Designing a minibinder against ribosomal protein uL14

The binder covers a patch of strands and flanking loops on uL14, a protein of the large ribosomal subunit. The surface mixes hydrophobic side chains with polar groups and several lysines.

Target: MAAARGRGGQVGTKAKVSLGLPVGAVMNCADNSGAKNLYTIACFGIKGHLSKLPSASIGDMILCSVKKGSPKLRKKVLQAIVIRQRRPWRRRDGVFIYFEDNAGVIANPKGEMKGSQITGPVAKECADIWPKVASNAGSVV

Starting binder, a helical protein of 63 residues: SWSDWMTEEDFRKLQRKMRERGLSRRQVRRVIDIVMQRQWEGEQGTDEVFEETIESVIEADRQ

Predicted complex (target, then binder):
């Protein structure tokens, strides 16, 4: 059976997510680790300097510190995964999507979360990259 | 519980060590991931841990 097909794309085109979280941005911590917010210290950039731009987006791992929350988490450098962003981005179907806040969850380099629960939705782009985040998500949008 | 390692000052020290050794962006990322995993597992940070990790990443690229 032949299927009708629209204009076809080829291998090599990558979806991009607009960068919504520069160094210095503060986001909500959406997990139940005890952190209330996450301050972005560094994003992995084009050069080897982690303290330099570029900004981060949904699904990125960042280095951060906790400014509000449990004393055990404050003043430490931690890793976090961005699960929501306010800055709109375009999905492959042409729809623009955005969230009401910027949010992340504390994780190790393997993507295992510090917390066991996530408040609010997780962007599909993030859940597709990080299985452990997806498994703790109550909602994926 | 989390250890008292790694503070922002510890991170700056690590950055200086990596810069002095001329690590590539990929190597910098690998060092940071290893150090952060060690922190996750409760290891106590020292200059020796930073140097050991940097050396291990450099050696892995030679093979």
């Amino acid at each position: 059976m032949a299927a009708a097909r629209g204009r076809g794309g080829q291998v090599g085109t990558k979806a991009k997510v607009s960068l919504g979280l520069p160094v210095g941005a503060v986001m909500n911590c959406a997990d139940n680790s005890g952190a209330k917010n996450l301050y972005t210290i560094a994003c992995f950039g084009i050069k080897g300097h982690l303290s330099k731009l570029p900004s981060a987006s949904i699904g990125d791992m960042i280095l951060c510190s906790v400014k509000k929350g449990s004393p055990k988490l404050r003043k430490k450098v931690l890793q976090a995964i961005v699960i929501r962003q306010r800055r709109p981005w375009r999905r492959r179907d042409g729809v623009f999507i955005y969230f009401e806040d910027n949010a992340g969850v504390i994780a190790n380099p393997k993507g295992e979360m510090k917390g066991s629960q996530i408040t609010g939705p997780v962007a599909k782009e993030c859940a597709d990259i990080w299985p452990k985040v997806a498994s703790n998500a109550g909602s994926v949008v | 519980s989390w250890s008292d390692w790694m503070t922002e000052e510890d991170f700056r020290k690590l950055q200086r060590k990596m810069r002095e050794r001329g690590l590539s962006r990929r190597q910098v990322r690998r060092v940071i991931d290893i150090v952060m995993q060690r922190q996750w597992e409760g290891e106590q940070g020292t200059d020796e841990v930073f140097e050991e990790t940097i050396e291990s990443v450099i050696e892995a690229d030679r093979q």

All structures and changes in binding here are computed, and none is measured in a laboratory. Each variant is built on, and compared with, the working design, meaning the best so far. Residues belong to the binder unless marked as the target's.

1. Problem: True or false: arginine in place of Gln15, tyrosine in place of Arg25 and lysine in place of Ile32 would together improve predicted binding. Solution: False; it falls sharply, and no reliable bound structure emerges. Before, Gln15 in helix 1 only grazes target Leu50. In helix 2, Arg25 hydrogen-bonds to the backbone of target Gly45, and Ile32 rests against target Phe44 and Leu63. A charge in that hydrophobic spot may be costly, but the three effects cannot be separated.

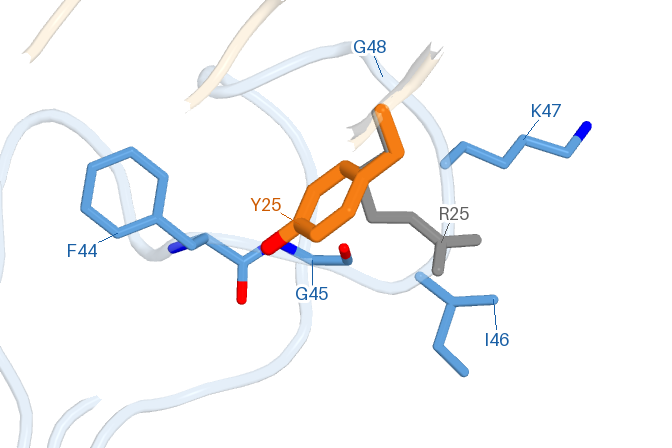
Tyrosine in place of Arg25, laid onto the earlier pose by target Gly45 and Ile46, with the old side chain gray, the new one orange and target residues blue. Only one of the repeated predictions is pictured each time, with dashes for its possible hydrogen bonds; the text goes by what most predictions agree on, which may be fewer bonds.

2. Problem: Would alanine in place of Gln37 change predicted binding? Solution: Yes, it becomes much weaker. From helix 2, Gln37 hydrogen-bonds to target Asn108 and lies against target Pro109, which alanine hardly reaches. Asp33 and Met36 also lose that proline, and Asp33 loses its hydrogen bond to target Gln79. Gln37 probably helps seat this stretch of helix.

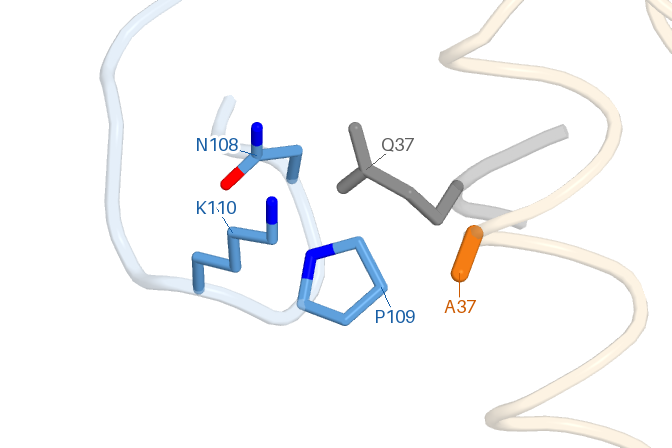
Alanine in place of Gln37, near target Asn108 and Pro109.

3. Problem: Would you keep or drop a variant with glutamine in place of Asp4, lysine in place of Arg25 and histidine in place of Gln37? Solution: Drop it; predicted binding suffers. The pose shifts, and position 4, in the N-terminal loop, loses a faint contact with target Lys76. Lys25 meets target Leu50 instead of Gly45 and Ile46. His37 gives up the bond to target Asn108 and only brushes target Pro109, echoing alanine, though it may not be solely responsible.

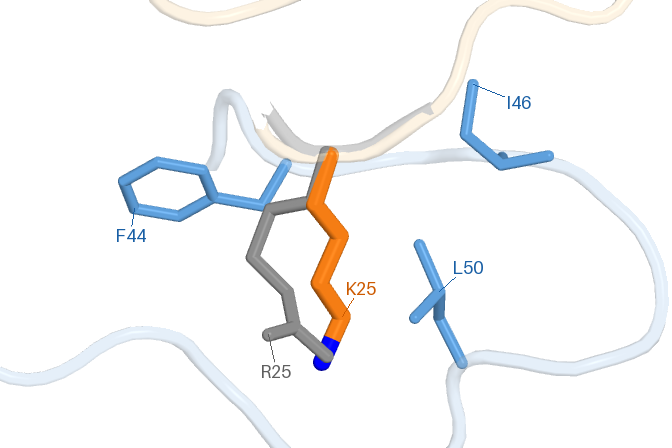
Lysine in place of Arg25, near target Phe44, Ile46 and Leu50, with the old binder laid onto the new pose.

4. Problem: Could glutamate in place of Trp2 cost the binder some grip? Solution: No, the predicted grip tightens, and this becomes the working design. In the N-terminal loop, Trp2 lies against target Leu73, Leu78 and Lys114. Glu2 merely skims target Lys76, and Ser3 loses its backbone hydrogen bond to that lysine. The contacts do not explain the gain, although a negative charge may suit this lysine-rich area.

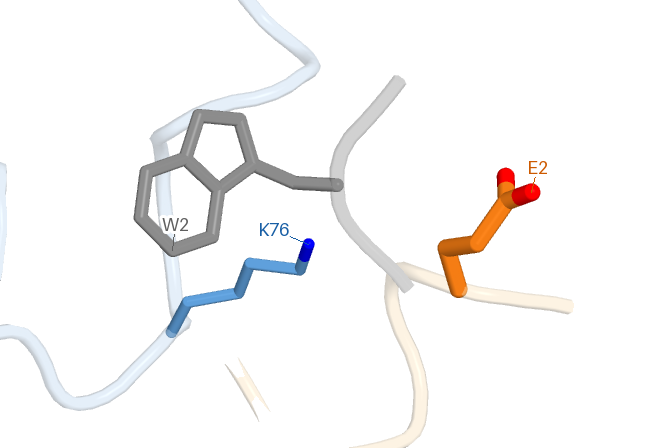
Glutamate in place of Trp2, near target Lys76, with the old binder laid onto the new pose.

5. Problem: With leucine in place of Asp33, would the binder hold on more firmly? Solution: No, less firmly, the prediction says. Asp33, in helix 2, hydrogen-bonds to target Gln79 and contacts target Pro109. Leucine's side chain cannot hydrogen-bond and makes only glancing contact with either, suggesting that this site prefers a polar group.

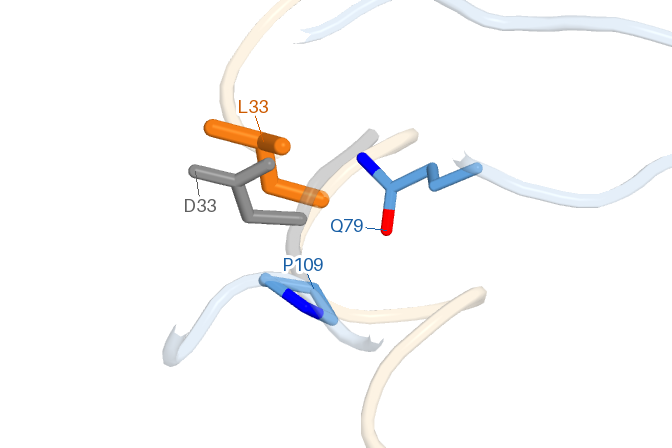
Leucine in place of Asp33, near target Gln79 and Pro109.

6. Problem: What does isoleucine in place of Phe11 do to affinity? Solution: It reduces the predicted affinity. The ring of Phe11, in helix 1, spans target Ile41 and Leu63. Isoleucine keeps the leucine but trades Ile41 for target Val77, against which Met6 no longer rests. A smaller, branched side chain seems to cover this hydrophobic patch less well.

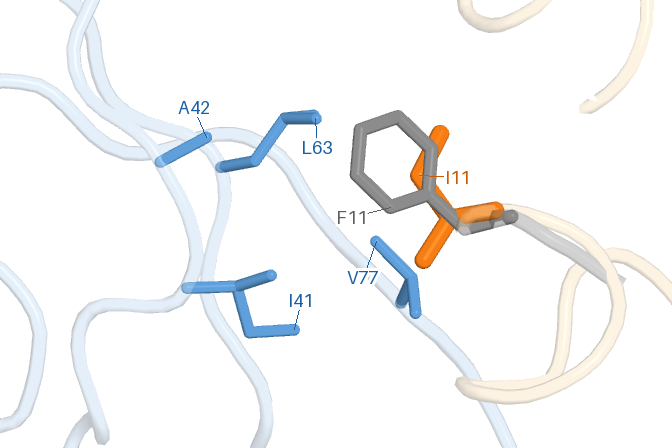
Isoleucine in place of Phe11, among target Ile41, Leu63 and Val77.

7. Problem: True or false: methionine in place of both Phe11 and Asp33, with isoleucine in place of Gln39, would outperform the working design. Solution: False; predicted binding is far weaker. Met11 leaves target Ile41 and Leu63 for Val77. Met33 touches target Phe44 and Pro109 but lacks the bond to Gln79. Ile39, in helix 2, loses glutamine's hydrogen bond to the backbone of target Val77. Any of these losses could contribute, and a new salt bridge from Asp4 to target Lys114 does not offset them.

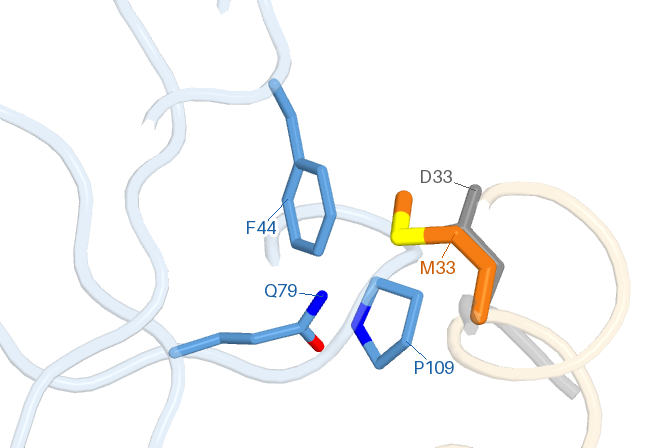
Methionine in place of Asp33, near target Phe44, Gln79 and Pro109.

8. Problem: Would glutamine in place of Trp40 make any difference to binding? Solution: Yes, predicted binding is much weaker, with no trustworthy placement of the binder. From helix 2, Trp40 lies across target Ala107, Asn108, Met113 and Lys114. Glutamine is smaller and polar, and presumably cannot replace that broad aromatic face.

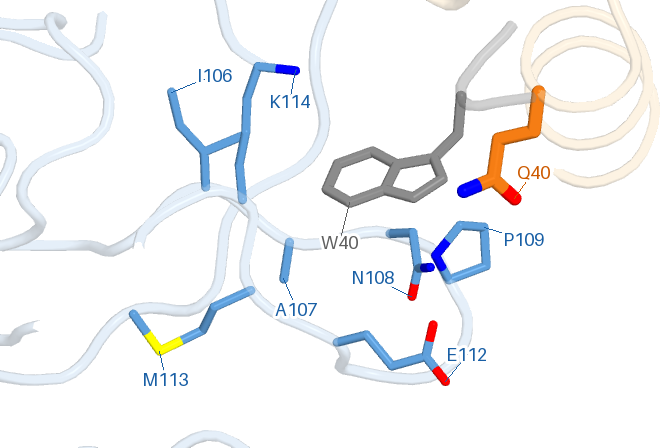
Glutamine in place of Trp40, near target Ala107, Asn108, Met113 and Lys114.

9. Problem: Would you keep or drop glutamine in place of Glu2, tryptophan in place of Ile32 and tyrosine in place of Trp40? Solution: Drop them; predicted binding suffers badly, and the pose is uncertain. The variant removes a charge near target Lys76, adds bulk where Ile32 meets target Phe44 and Leu63, and shrinks the ring beside target Met113. Whether tyrosine alone would serve remains unknown.

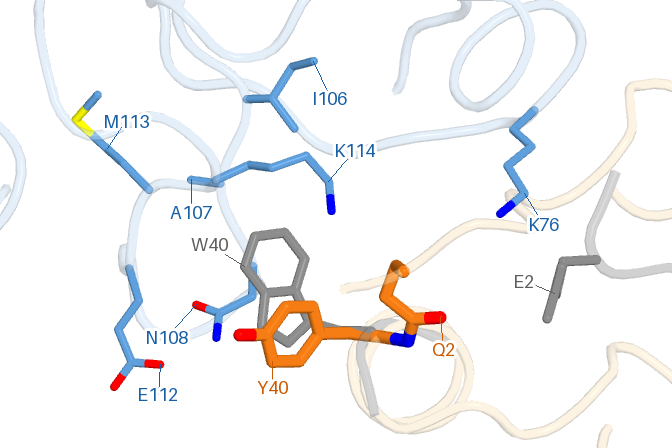
Tyrosine in place of Trp40 and glutamine in place of Glu2, laid onto the earlier pose near target Lys76, Ala107, Met113 and Lys114.

10. Problem: Could proline in place of Met6 loosen the binder's grip? Solution: Yes, the modelled grip loosens greatly. Met6, in the N-terminal loop, rests against target Val77, and their backbones share a hydrogen bond. Proline keeps only slight contact with target Lys76 and Val77. It lacks both a backbone NH and a long side chain, and either could matter.

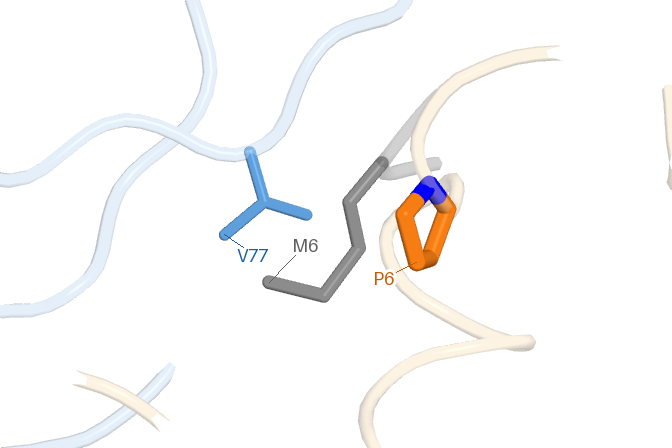
Proline in place of Met6, beside target Val77.

11. Problem: With isoleucine in place of Arg29, serine in place of Asp47 and leucine in place of Val49, would the binder hold more firmly? Solution: No, about as firmly as before in the prediction, so the working design stays. Ile29, in helix 2, touches target Phe44 as arginine does. Positions 47 and 49, in helix 3, have no lasting target contact either way. Glu2 gains a salt bridge to target Lys114, while Ile32 loses target Leu63.

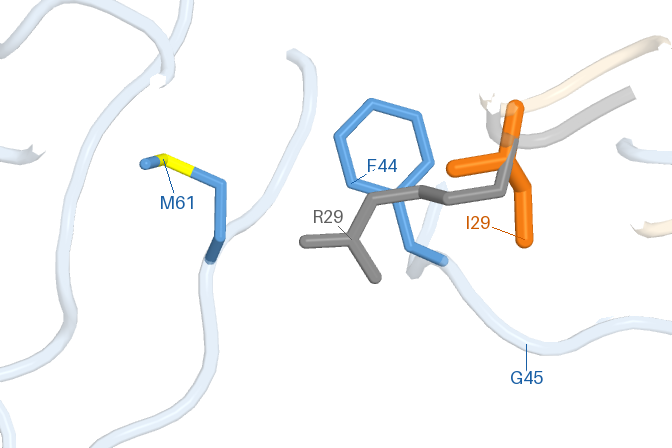
Isoleucine in place of Arg29, near target Phe44.

12. Problem: What do isoleucine in place of Glu8, leucine in place of Met36 and tryptophan in place of Gln37 do to affinity? Solution: They greatly reduce predicted affinity, leaving no dependable pose. Glu8, in helix 1, hydrogen-bonds to target Ser65 and forms a salt bridge with target Lys67; isoleucine can do neither. Flexible Met36, in helix 2, fits among target Leu63, Val77, Leu78, Gln79 and Pro109, where branched leucine may fit poorly. Tryptophan could also crowd that proline. The blame cannot be apportioned.

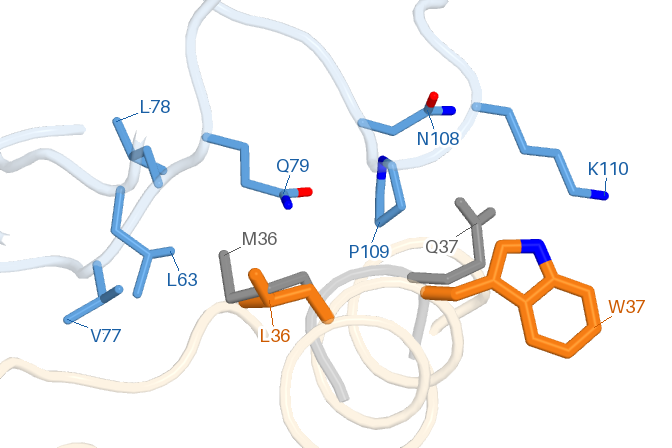
Leucine in place of Met36 and tryptophan in place of Gln37, near target Leu63, Leu78, Gln79 and Pro109.

13. Problem: True or false: asparagine in place of Asp33, aspartate in place of Glu41 and methionine in place of Gly45 would outperform the working design. Solution: True; predicted binding improves, and all three are carried forward. Asn33 keeps the hydrogen bond to target Gln79, without the charge or the contact with target Pro109. Positions 41, in helix 2, and 45, in the following loop, make no steady target contact before or after. Glu2 gains a salt bridge to target Lys114, but it also does so in variant 11, which ties. No single change can take the credit.

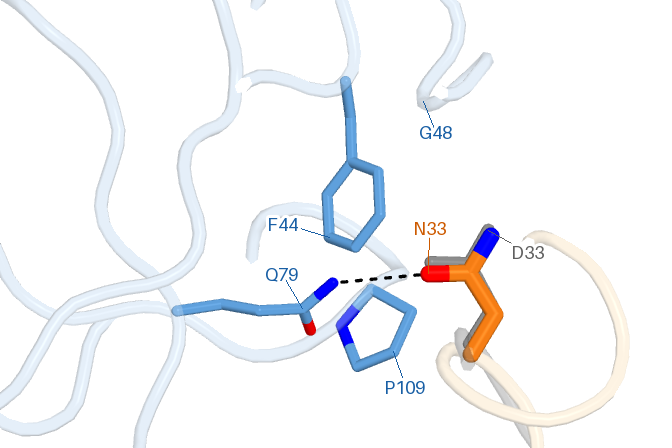
Asparagine in place of Asp33, near target Gln79 and Pro109.

14. Problem: Would methionine in place of Arg29 alter predicted binding? Solution: No, essentially not, and it is not retained. Arg29 now only grazes target His49 and Leu50, whereas methionine settles against target Phe44. Together with variant 11, this suggests a tolerant position where hydrophobic contact adds little.

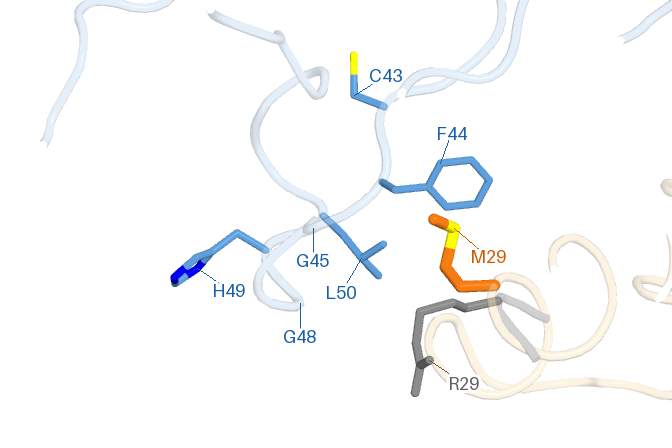
Methionine in place of Arg29, near target Phe44, His49 and Leu50.

15. Problem: Would you keep or drop glutamate in place of Ser3, arginine in place of Met6 and tyrosine in place of Gln37? Solution: Drop them; predicted binding falls steeply, and the binder finds no convincing position. In the working design, Ser3 in the N-terminal loop again has its backbone bond to target Lys76, Met6 lies against target Val77, and Gln37 meets target Pro109. A charge beside the valine or a ring beside the proline could each interfere.

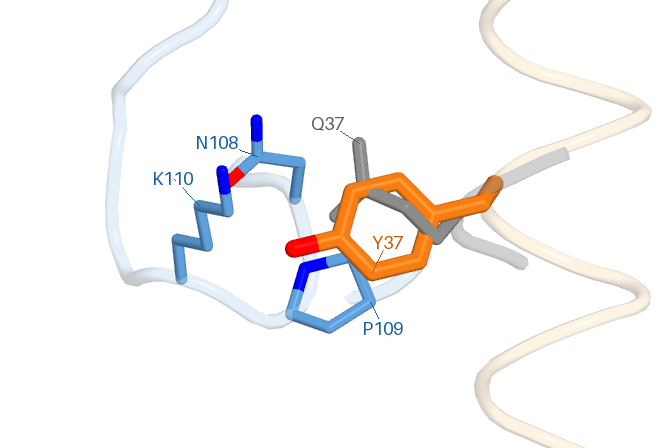
Tyrosine in place of Gln37, near target Asn108 and Pro109.

16. Problem: Could serine in place of Asp47 cost any grip? Solution: No, the predicted grip stays about the same, and the working design is unchanged. Neither side chain engages the target from helix 3, which probably explains the tie. Arg25 gains contact with target Ile46, to no evident benefit.

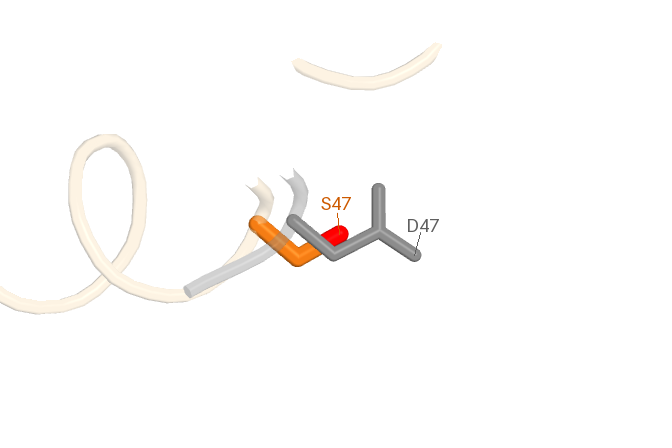
Serine in place of Asp47, with no target residue close enough to draw.

17. Problem: With aspartate in place of Glu8, histidine in place of Phe11 and phenylalanine in place of Gln37, would the binder hold more firmly? Solution: No, far less firmly by prediction, and no credible complex results. Aspartate may be too short to reach target Ser65 and Lys67 as Glu8 does. Histidine brings polarity to target Ile41 and Leu63, and phenylalanine adds bulk by target Pro109. Their separate effects are unknown.

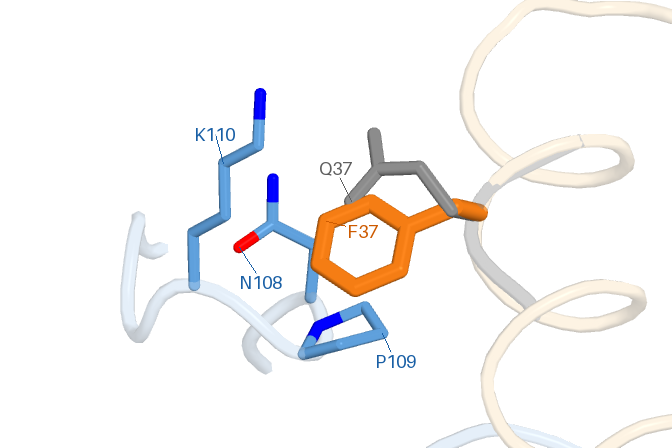
Phenylalanine in place of Gln37, laid onto the earlier pose near target Asn108 and Pro109.

18. Problem: What does lysine in place of Met6 do to affinity? Solution: It sharply reduces predicted affinity. Position 6 loses both its packing and its backbone bond with target Val77, and Glu2 pulls away from target Lys72, Leu73 and Lys114. Unlike proline, lysine has a backbone NH, so the side chain seems to matter too: a positive charge probably sits poorly by a valine on a lysine-bearing strand.

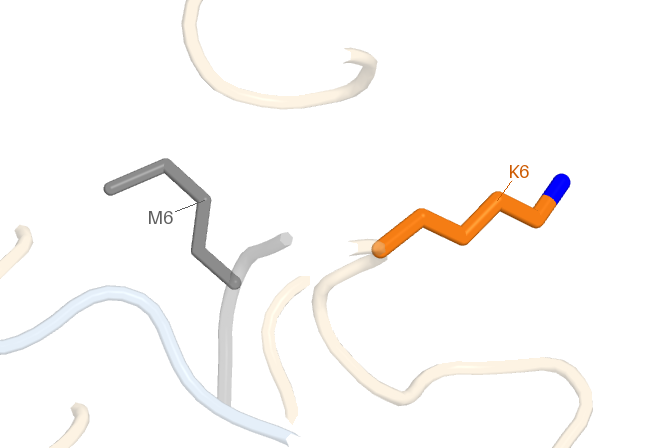
Lysine in place of Met6, with the old binder laid onto the new pose and no target residue close enough to draw.

The best design overall is variant 13, which carries Glu2, Asn33, Asp41 and Met45. It is predicted to bind far better than the start, with a confidently modelled interface.

Final binder: SESDWMTEEDFRKLQRKMRERGLSRRQVRRVINIVMQRQWDGEQMTDEVFEETIESVIEADRQ

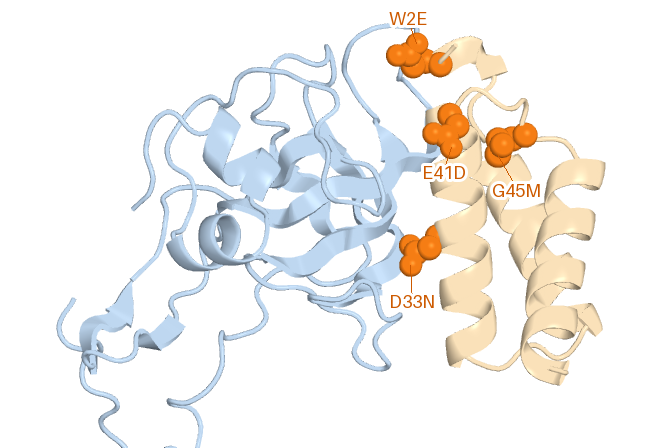
The final complex, with the target pale blue, the binder pale orange and side chains that differ from the start as orange spheres.

For this target, the predictions favor methionine at binder position 6, with its backbone bonded to target Val77, phenylalanine at 11 over target Ile41 and Leu63, and tryptophan at 40 against target Ala107, Asn108, Met113 and Lys114. They also favor glutamine at 37 beside target Pro109, a small hydrogen-bonding side chain at 33 for target Gln79, and glutamate over tryptophan at 2, near the target's lysines.

Polar Glu8 and Gln39 and hydrophobic Ile32 and Met36 also look worth keeping, though they are changed only in combinations. Positions 29 and 47 appear tolerant. The predictions argue against proline or positive charge at 6, a smaller side chain at 11 or 40, a hydrophobic one at 33, and alanine at 37, where every variant bearing an aromatic ring also fares worse.